# Mutating a minibinder against a bacterial DUF1428 domain-containing protein

Target, a bacterial DUF1428 domain-containing protein: MATYVDGFLTPVPKKNVEKYREIAAAAGKIWMKHGALEFVECMADDVKKGKWTSFPQAVQQKAGETVFFSYIVYKSRAHRDRVLAKVMADPYMVAHEGDPMPFDGKRMMWGGFAPILKLTAKKSKKATKAKKKK

Starting binder: ETVVKRLLRLAREMFNANKDLVAEGKMTKEEAKEEFYKEARKRFPDADIKKYSWEIEHFLDMLLSTVN

In silico complex, binder last:
């Protein structure tokens, strides 16, 4: 089954990670409310600066910052367009547009990606038993 | 209310007014952005719009990405 993904790279001052998480959690609830399949924020854990390129270089990471790799999964490109339109029009999002962010937005990047290959691991027996009990 | 919040509200208003024309191909996304900047300069002649250009561009790009 084809899906669609919005991807983000964001450099965030380490001192601001808790505030970033709060903002991302609130925004993520709005995406999920309007039908996104997944909303995930990943903080760099084992990410290194490369000789030619790397995630830190892509976002011009400064001293005292970390990098977030974030993604939102949708059913299709058309579904993503509908969800994003609803999110952008949501009263919560409208009320908070223009609020200061705990990171330098000039160095954030984002875009949509169409999966061209998707392989899924087998479901566990524990998850299968839970479905049967319902 | 901050200048950036007023600018983003104008961007949303103009997007909503123009989105059908963009979807129908009667106006390009670039034209929709230029119409915003024309109106922003007119309504906010004393604002340093260049100071907020990164936030405005991200916002407009996200809005316009919902069309087509």
């Amino acid at each position: 089954m084809a899906t669609y993904v919005d991807g983000f790279l964001t450099p965030v001052p380490k001192k601001n990670v808790e505030k970033y998480r709060e903002i991302a959690a609130a925004a993520g609830k709005i995406w999920m409310k309007h039908g996104a399949l997944e909303f995930v924020e990943c903080m760099a854990d084992d990410v290194k600066k490369g000789k030619w390129t790397s995630f830190p270089q892509a976002v011009q990471q400064k001293a005292g910052e970390t990098v977030f790799f974030s993604y939102i999964v949708y059913k299709s490109r058309a579904h993503r367009d509908r969800v994003l339109a609803k999110v952008m029009a949501d009263p919560y999002m409208v009320a908070h547009e223009g609020d200061p962010m705990p990171f330098d937005g000039k160095r954030m990047m984002w875009g949509g990606f169409a999966p061209i290959l998707k392989l899924t691991a087998k479901k566990s027996k524990k998850a299968t038993k839970a479905k049967k009990k319902k | 209310e901050t200048v950036v919040k007023r600018l983003l509200r104008l961007a949303r208003e103009m997007f909503n007014a123009n989105k059908d024309l963009v979807a129908e191909g009667k106006m390009t996304k670039e034209e929709a952005k230029e119409e915003f900047y024309k109106e922003a300069r007119k309504r906010f002649p004393d604002a340093d719009i260049k100071k907020y250009s990164w936030e405005i561009e991200h916002f407009l790009d996200m809005l316009l990405s919902t069309v087509n």

All structures and outcomes here were computed, and none has been tested experimentally.

Mutant 1. The call for R12Y+M62V was that predicted binding fell sharply. In the starting binder, Arg12 on helix 1 formed a salt bridge with target Glu97 and a hydrogen bond to the backbone of target Met88. Met62, on helix 3, lay against target Leu84, Met88 and Trp110. The mutant could not be placed reliably on the target, and either the lost charge or the shorter side chain may have been responsible.

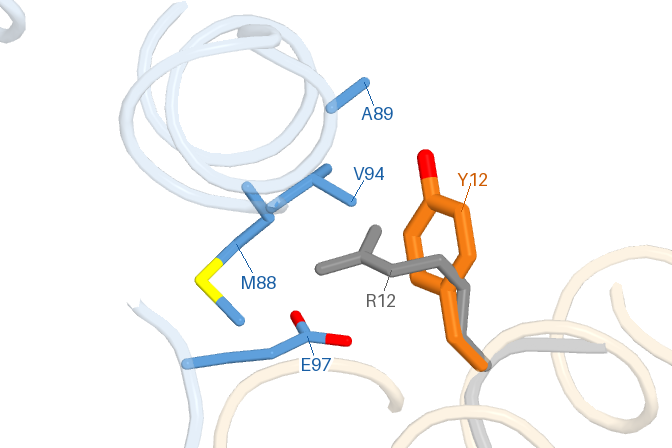
R12Y overlaid on the earlier pose, with the old side chain gray, the new one orange, and target Met88, Ala89, Val94 and Glu97 blue. These views use one predicted model apiece and draw its polar contacts as dashes; a bond that most other predictions lack is treated as absent in the text.

Mutant 2. The K5E variant was predicted to be a far weaker binder than the working design, still the starting sequence. Lys5, on helix 1, had paired with target Asp99, touched Gly98 and hydrogen-bonded to the Glu97 backbone. No dependable pose emerged, but glutamate cannot donate that bond and was probably repelled by this acidic loop.

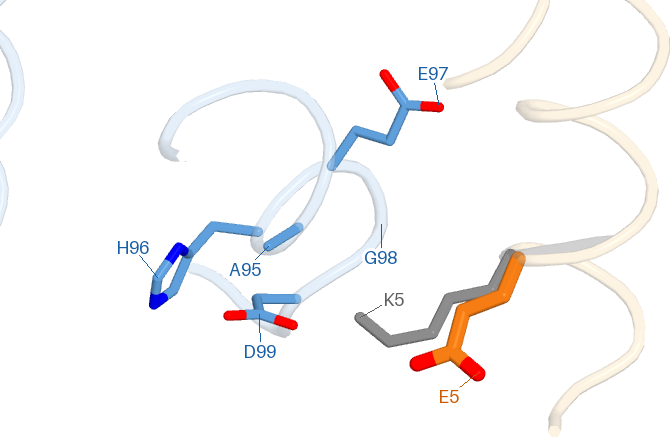
K5E overlaid on the earlier pose, beside target Ala95 through Asp99.

Mutant 3. F59V+M62W was worth a look, because it impaired modelled binding. Phe59, on helix 3, had rested against target Met88 and Glu97. Valine may have covered too little of that surface, or tryptophan may have crowded the site of binder Met62. With the pose uncertain, both explanations stayed open.

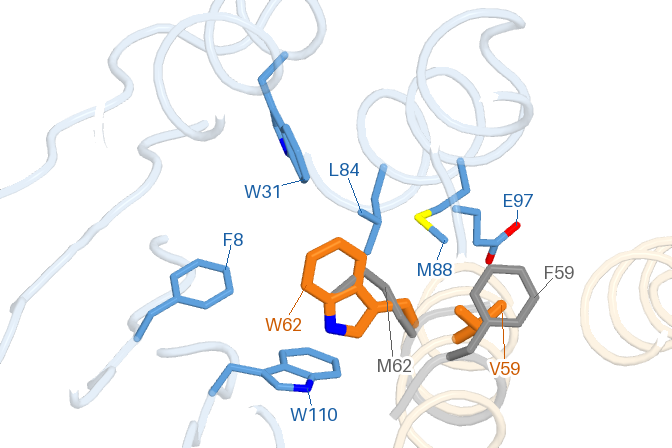
F59V+M62W with target Phe8, Trp31, Leu84, Met88, Glu97 and Trp110.

Mutant 4. M62F made the binder bind worse in the prediction, again without a trustworthy pose. This mutation isolated position 62. Phenylalanine is hydrophobic too, so the loss suggested that flexible methionine fitted among target Leu84, Met88 and Trp110 better than a rigid ring could.

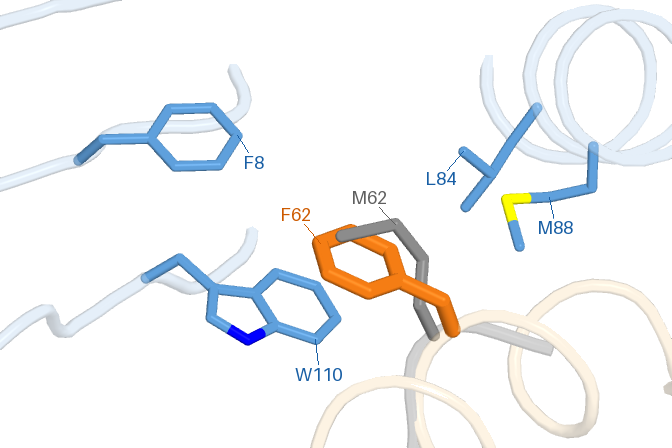
M62F with target Phe8, Leu84, Met88 and Trp110.

Mutant 5. For V4S+M62Y, the call was a steep drop in computed binding. Val4, on helix 1, had only grazed target Gly98, and the mutant's placement was unreliable. The result fitted a dislike of aromatic rings at binder position 62, although V4S may have contributed.

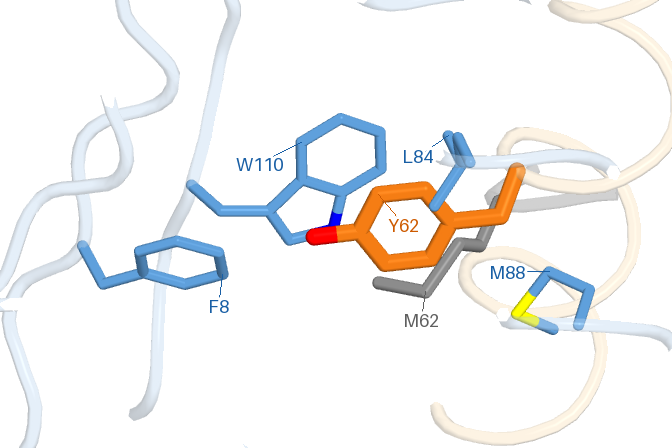
M62Y with target Phe8, Leu84, Met88 and Trp110.

Mutant 6. The D46P variant was about level with the working design in predicted binding. Neither residue at this helix 3 position made lasting contact with the target. Elsewhere, binder Trp54 took over from His58 in hydrogen-bonding to the target Gly105 backbone, His58 leaned on target Trp110, and Met62 left target Leu84. The mutation was not kept.

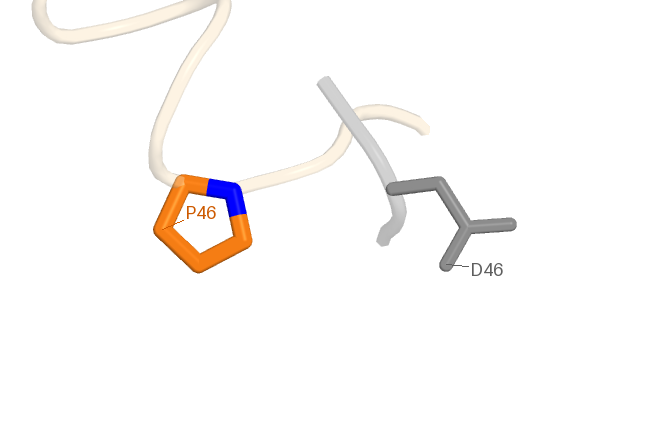
D46P, with the old binder overlaid on the new pose and no target residue near enough to draw.

Mutant 7. D46P+H58F deserved a look, because it improved predicted binding. On helix 3, Phe58 exchanged the histidine's bond to target Gly105 for contact with target Met108 and Trp110. Binder Trp54 supplied that bond instead and also reached Met108. Val4 replaced Lys5 against target Gly98, and Met62 lost target Leu84. Since D46P alone had been neutral, the gain pointed to H58F, plausibly because a nonpolar ring suited its hydrophobic neighbours. Both mutations entered the working design.

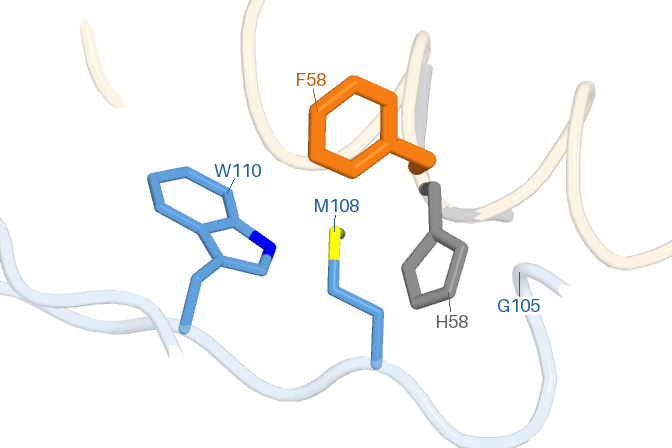
H58F with target Gly105, Met108 and Trp110.

Mutant 8. K5E+L8F made the new working design bind worse, as modelled. Lys5 had paired with target Asp99 and bonded to the backbones of Ala95 and Glu97, whereas Glu5 found no stable partner. On helix 1, binder Phe8 lay against target Glu97 just as Leu8 had, and Met62 regained target Leu84. Given mutant 2, the charge reversal was the likelier cause.

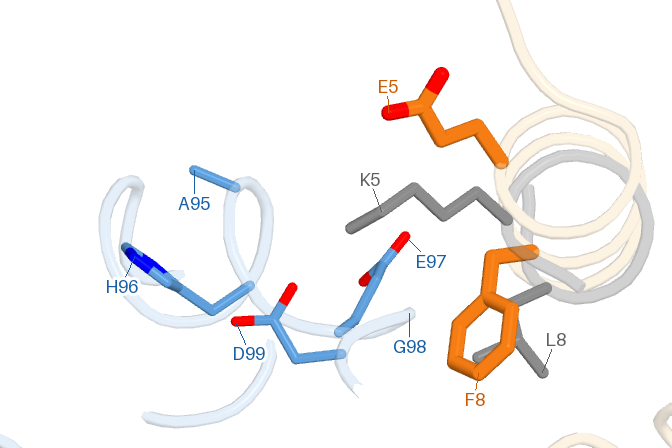
K5E+L8F beside target Ala95 through Asp99.

Mutant 9. The call for F59W was that predicted binding rose. Trp59 kept the contacts with target Met88 and Glu97 and added Met93, although binder Trp54 slipped off target Met108. The larger ring presumably buried more of this methionine-lined surface. F59W was carried forward.

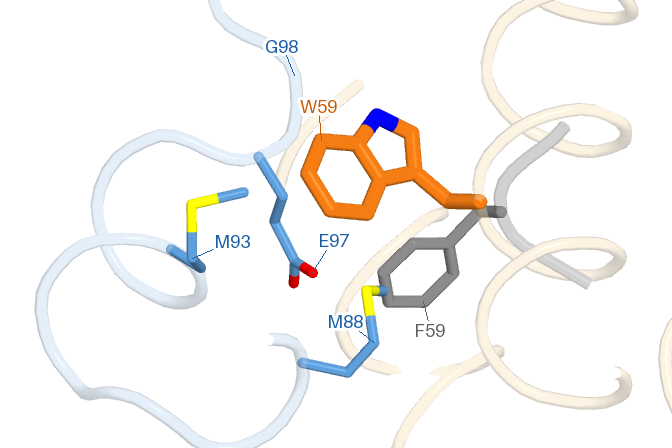
F59W with target Met88, Met93, Glu97 and Gly98.

Mutant 10. The F58W variant was computed to be a weaker binder than the working design. Trp58 still met target Met108 and Trp110, but its neighbour Trp59 lost target Met93. The extra bulk may have nudged helix 3 out of its better fit, and Phe58 stayed.

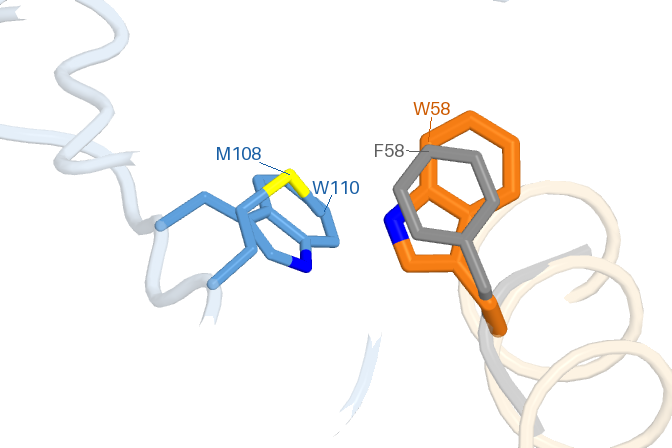
F58W with target Met108 and Trp110.

Mutant 11. N16A merited a look, because it left predicted binding essentially unmoved. Neither asparagine nor alanine at this helix 1 position engaged the target consistently. New contacts of binder Arg12 with target Glu97 and binder Trp54 with target Phe103 brought no clear benefit, and the mutation was dropped.

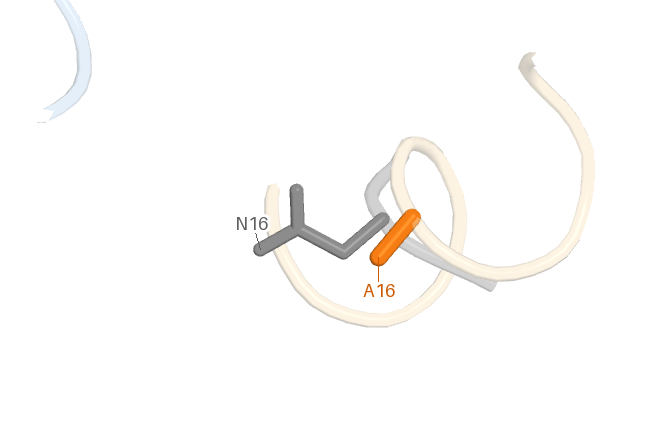
N16A, with no target residue near enough to draw.

Mutant 12. W59K+S65A made the binder bind better in the prediction. Lys59 gave up target Met93 but still lay along Met88 and Glu97, now forming a salt bridge with the latter. Lysine's hydrocarbon stem and charged tip seemed suited to that mixed surface. Near the end of helix 3, Ser65 had only brushed target Arg80, Asp81, Leu84 and Trp110, whereas the backbone of Ala65 hydrogen-bonded to Arg80. Alanine may also have steadied the helix. Binder Arg12 lost its bond to the target Met88 backbone. Both mutations joined the working design, and neither could be credited separately.

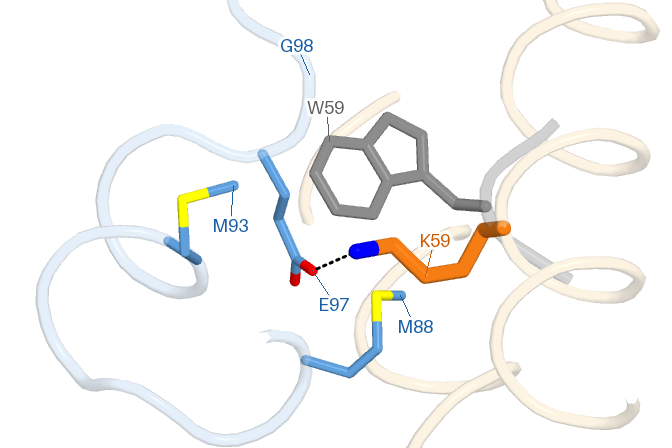
W59K with target Met88, Met93, Glu97 and Gly98.

Mutant 13. For N16Q+K59P, the call was that expected binding stayed roughly flat. Gln16 had no regular target partner, and Pro59 lost the salt bridge and only skimmed target Met88 and Glu97. Binder Arg12 traded target Val94 for its former bond to Met88, while Trp54 reached target Phe103 and Met62 reached target Phe8. These shifts may have compensated, but they did not clearly explain why proline was tolerated within a helix. The working design kept Asn16 and Lys59.

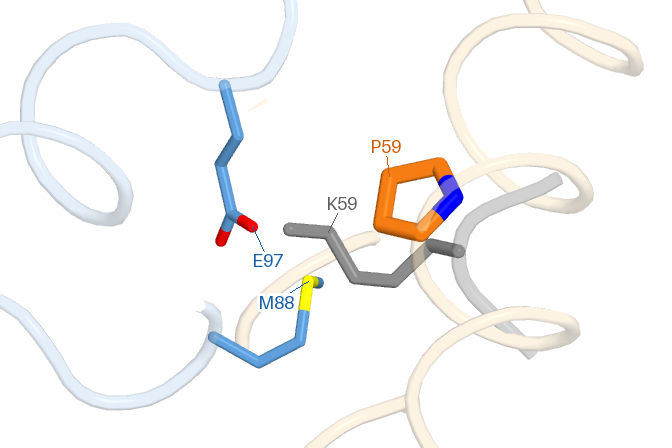
K59P with target Met88 and Glu97.

Mutant 14. The V4F+K59E variant was predicted to be a much weaker binder than the working design. Phe4 touched target Gly98 as valine had, but Glu59 put a negative charge next to target Glu97. Binder Arg12 again swapped target Val94 for the Met88 backbone, and Trp54 lost target Met101. Because mutant 13 had tolerated losing the salt bridge, repulsion seemed the better explanation, though V4F could not be excluded.

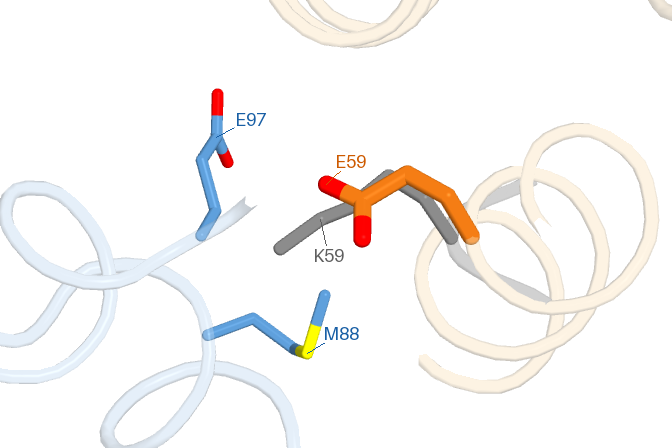
K59E with target Met88 and Glu97.

Mutant 15. L8T was worth a look, because it weakened computed binding. Thr8 still contacted target Glu97, and the backbone of binder Arg9 gained a hydrogen bond to that residue, so the contacts did not account for the loss. Threonine's smaller size and poorer fit in helices were possible causes.

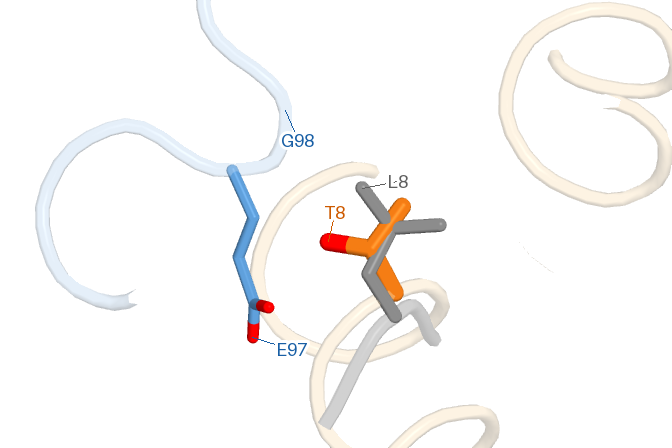
L8T with target Glu97 and Gly98.

Mutant 16. A65F+T66N made the binder bind far worse, as modelled. Phe65 lost the backbone bond to target Arg80 and made only glancing contact with Arg80 and Asp81. Asn66, like the threonine before it, sat against target Leu84 and Ala85. Binder Lys5 exchanged its bond to target Ala95 for contact with Gly98, Trp54 gained target Phe103 and Trp110, and Met62 lost target Trp31. A bulky ring at 65 may have shifted the binder, or the more polar Asn66 may have matched its nonpolar partners poorly. Neither mutation was kept.

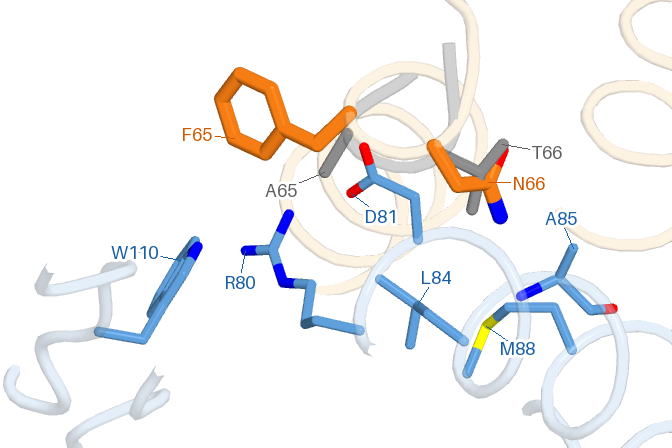
A65F+T66N with target Arg80, Asp81, Leu84, Ala85, Met88 and Trp110.

The best design was mutant 12, which carried D46P+H58F+F59K+S65A relative to the start. It was predicted to bind far better than the starting binder, with a confidently modelled interface.

Final binder: ETVVKRLLRLAREMFNANKDLVAEGKMTKEEAKEEFYKEARKRFPPADIKKYSWEIEFKLDMLLATVN

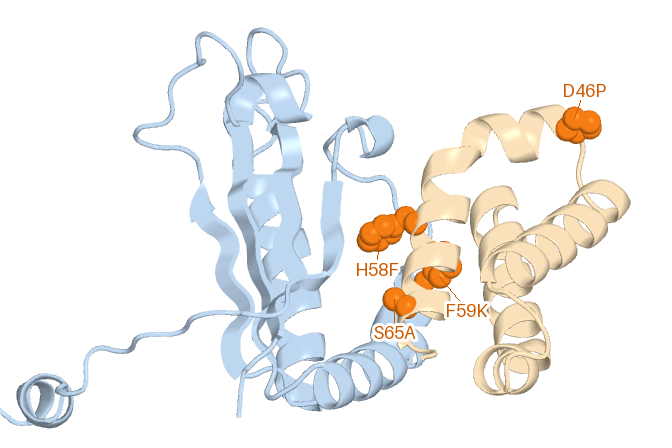
The final complex, with the target pale blue, the binder pale orange, and side chains that differ from the start as orange spheres.

The predictions favored a binder that brought positive charge to the target's acidic loop and well-fitted nonpolar side chains to the surface beside it. On binder helix 1, this meant lysine at 5 and leucine rather than threonine at 8, with Val4 against target Gly98 and Arg12 paired with target Glu97. On helix 3, Trp54 covered target Met101, Gly105 and Lys106, though it was never varied. Phenylalanine did better than histidine or tryptophan at 58, and flexible Met62 fitted against target Trp31, Met88 and Trp110. Position 59 was more permissive: tryptophan beat phenylalanine, and lysine together with a small alanine at 65 did better still. Binder Leu63 and Thr66 completed the contact with target Met88, Leu84 and Ala85.

The predictions argued against glutamate at binder position 5, aromatic rings at 62 and a larger ring at 58. Glutamate at 59, phenylalanine at 65, asparagine at 66 and tyrosine at 12 also looked best avoided, although each was seen only alongside another mutation.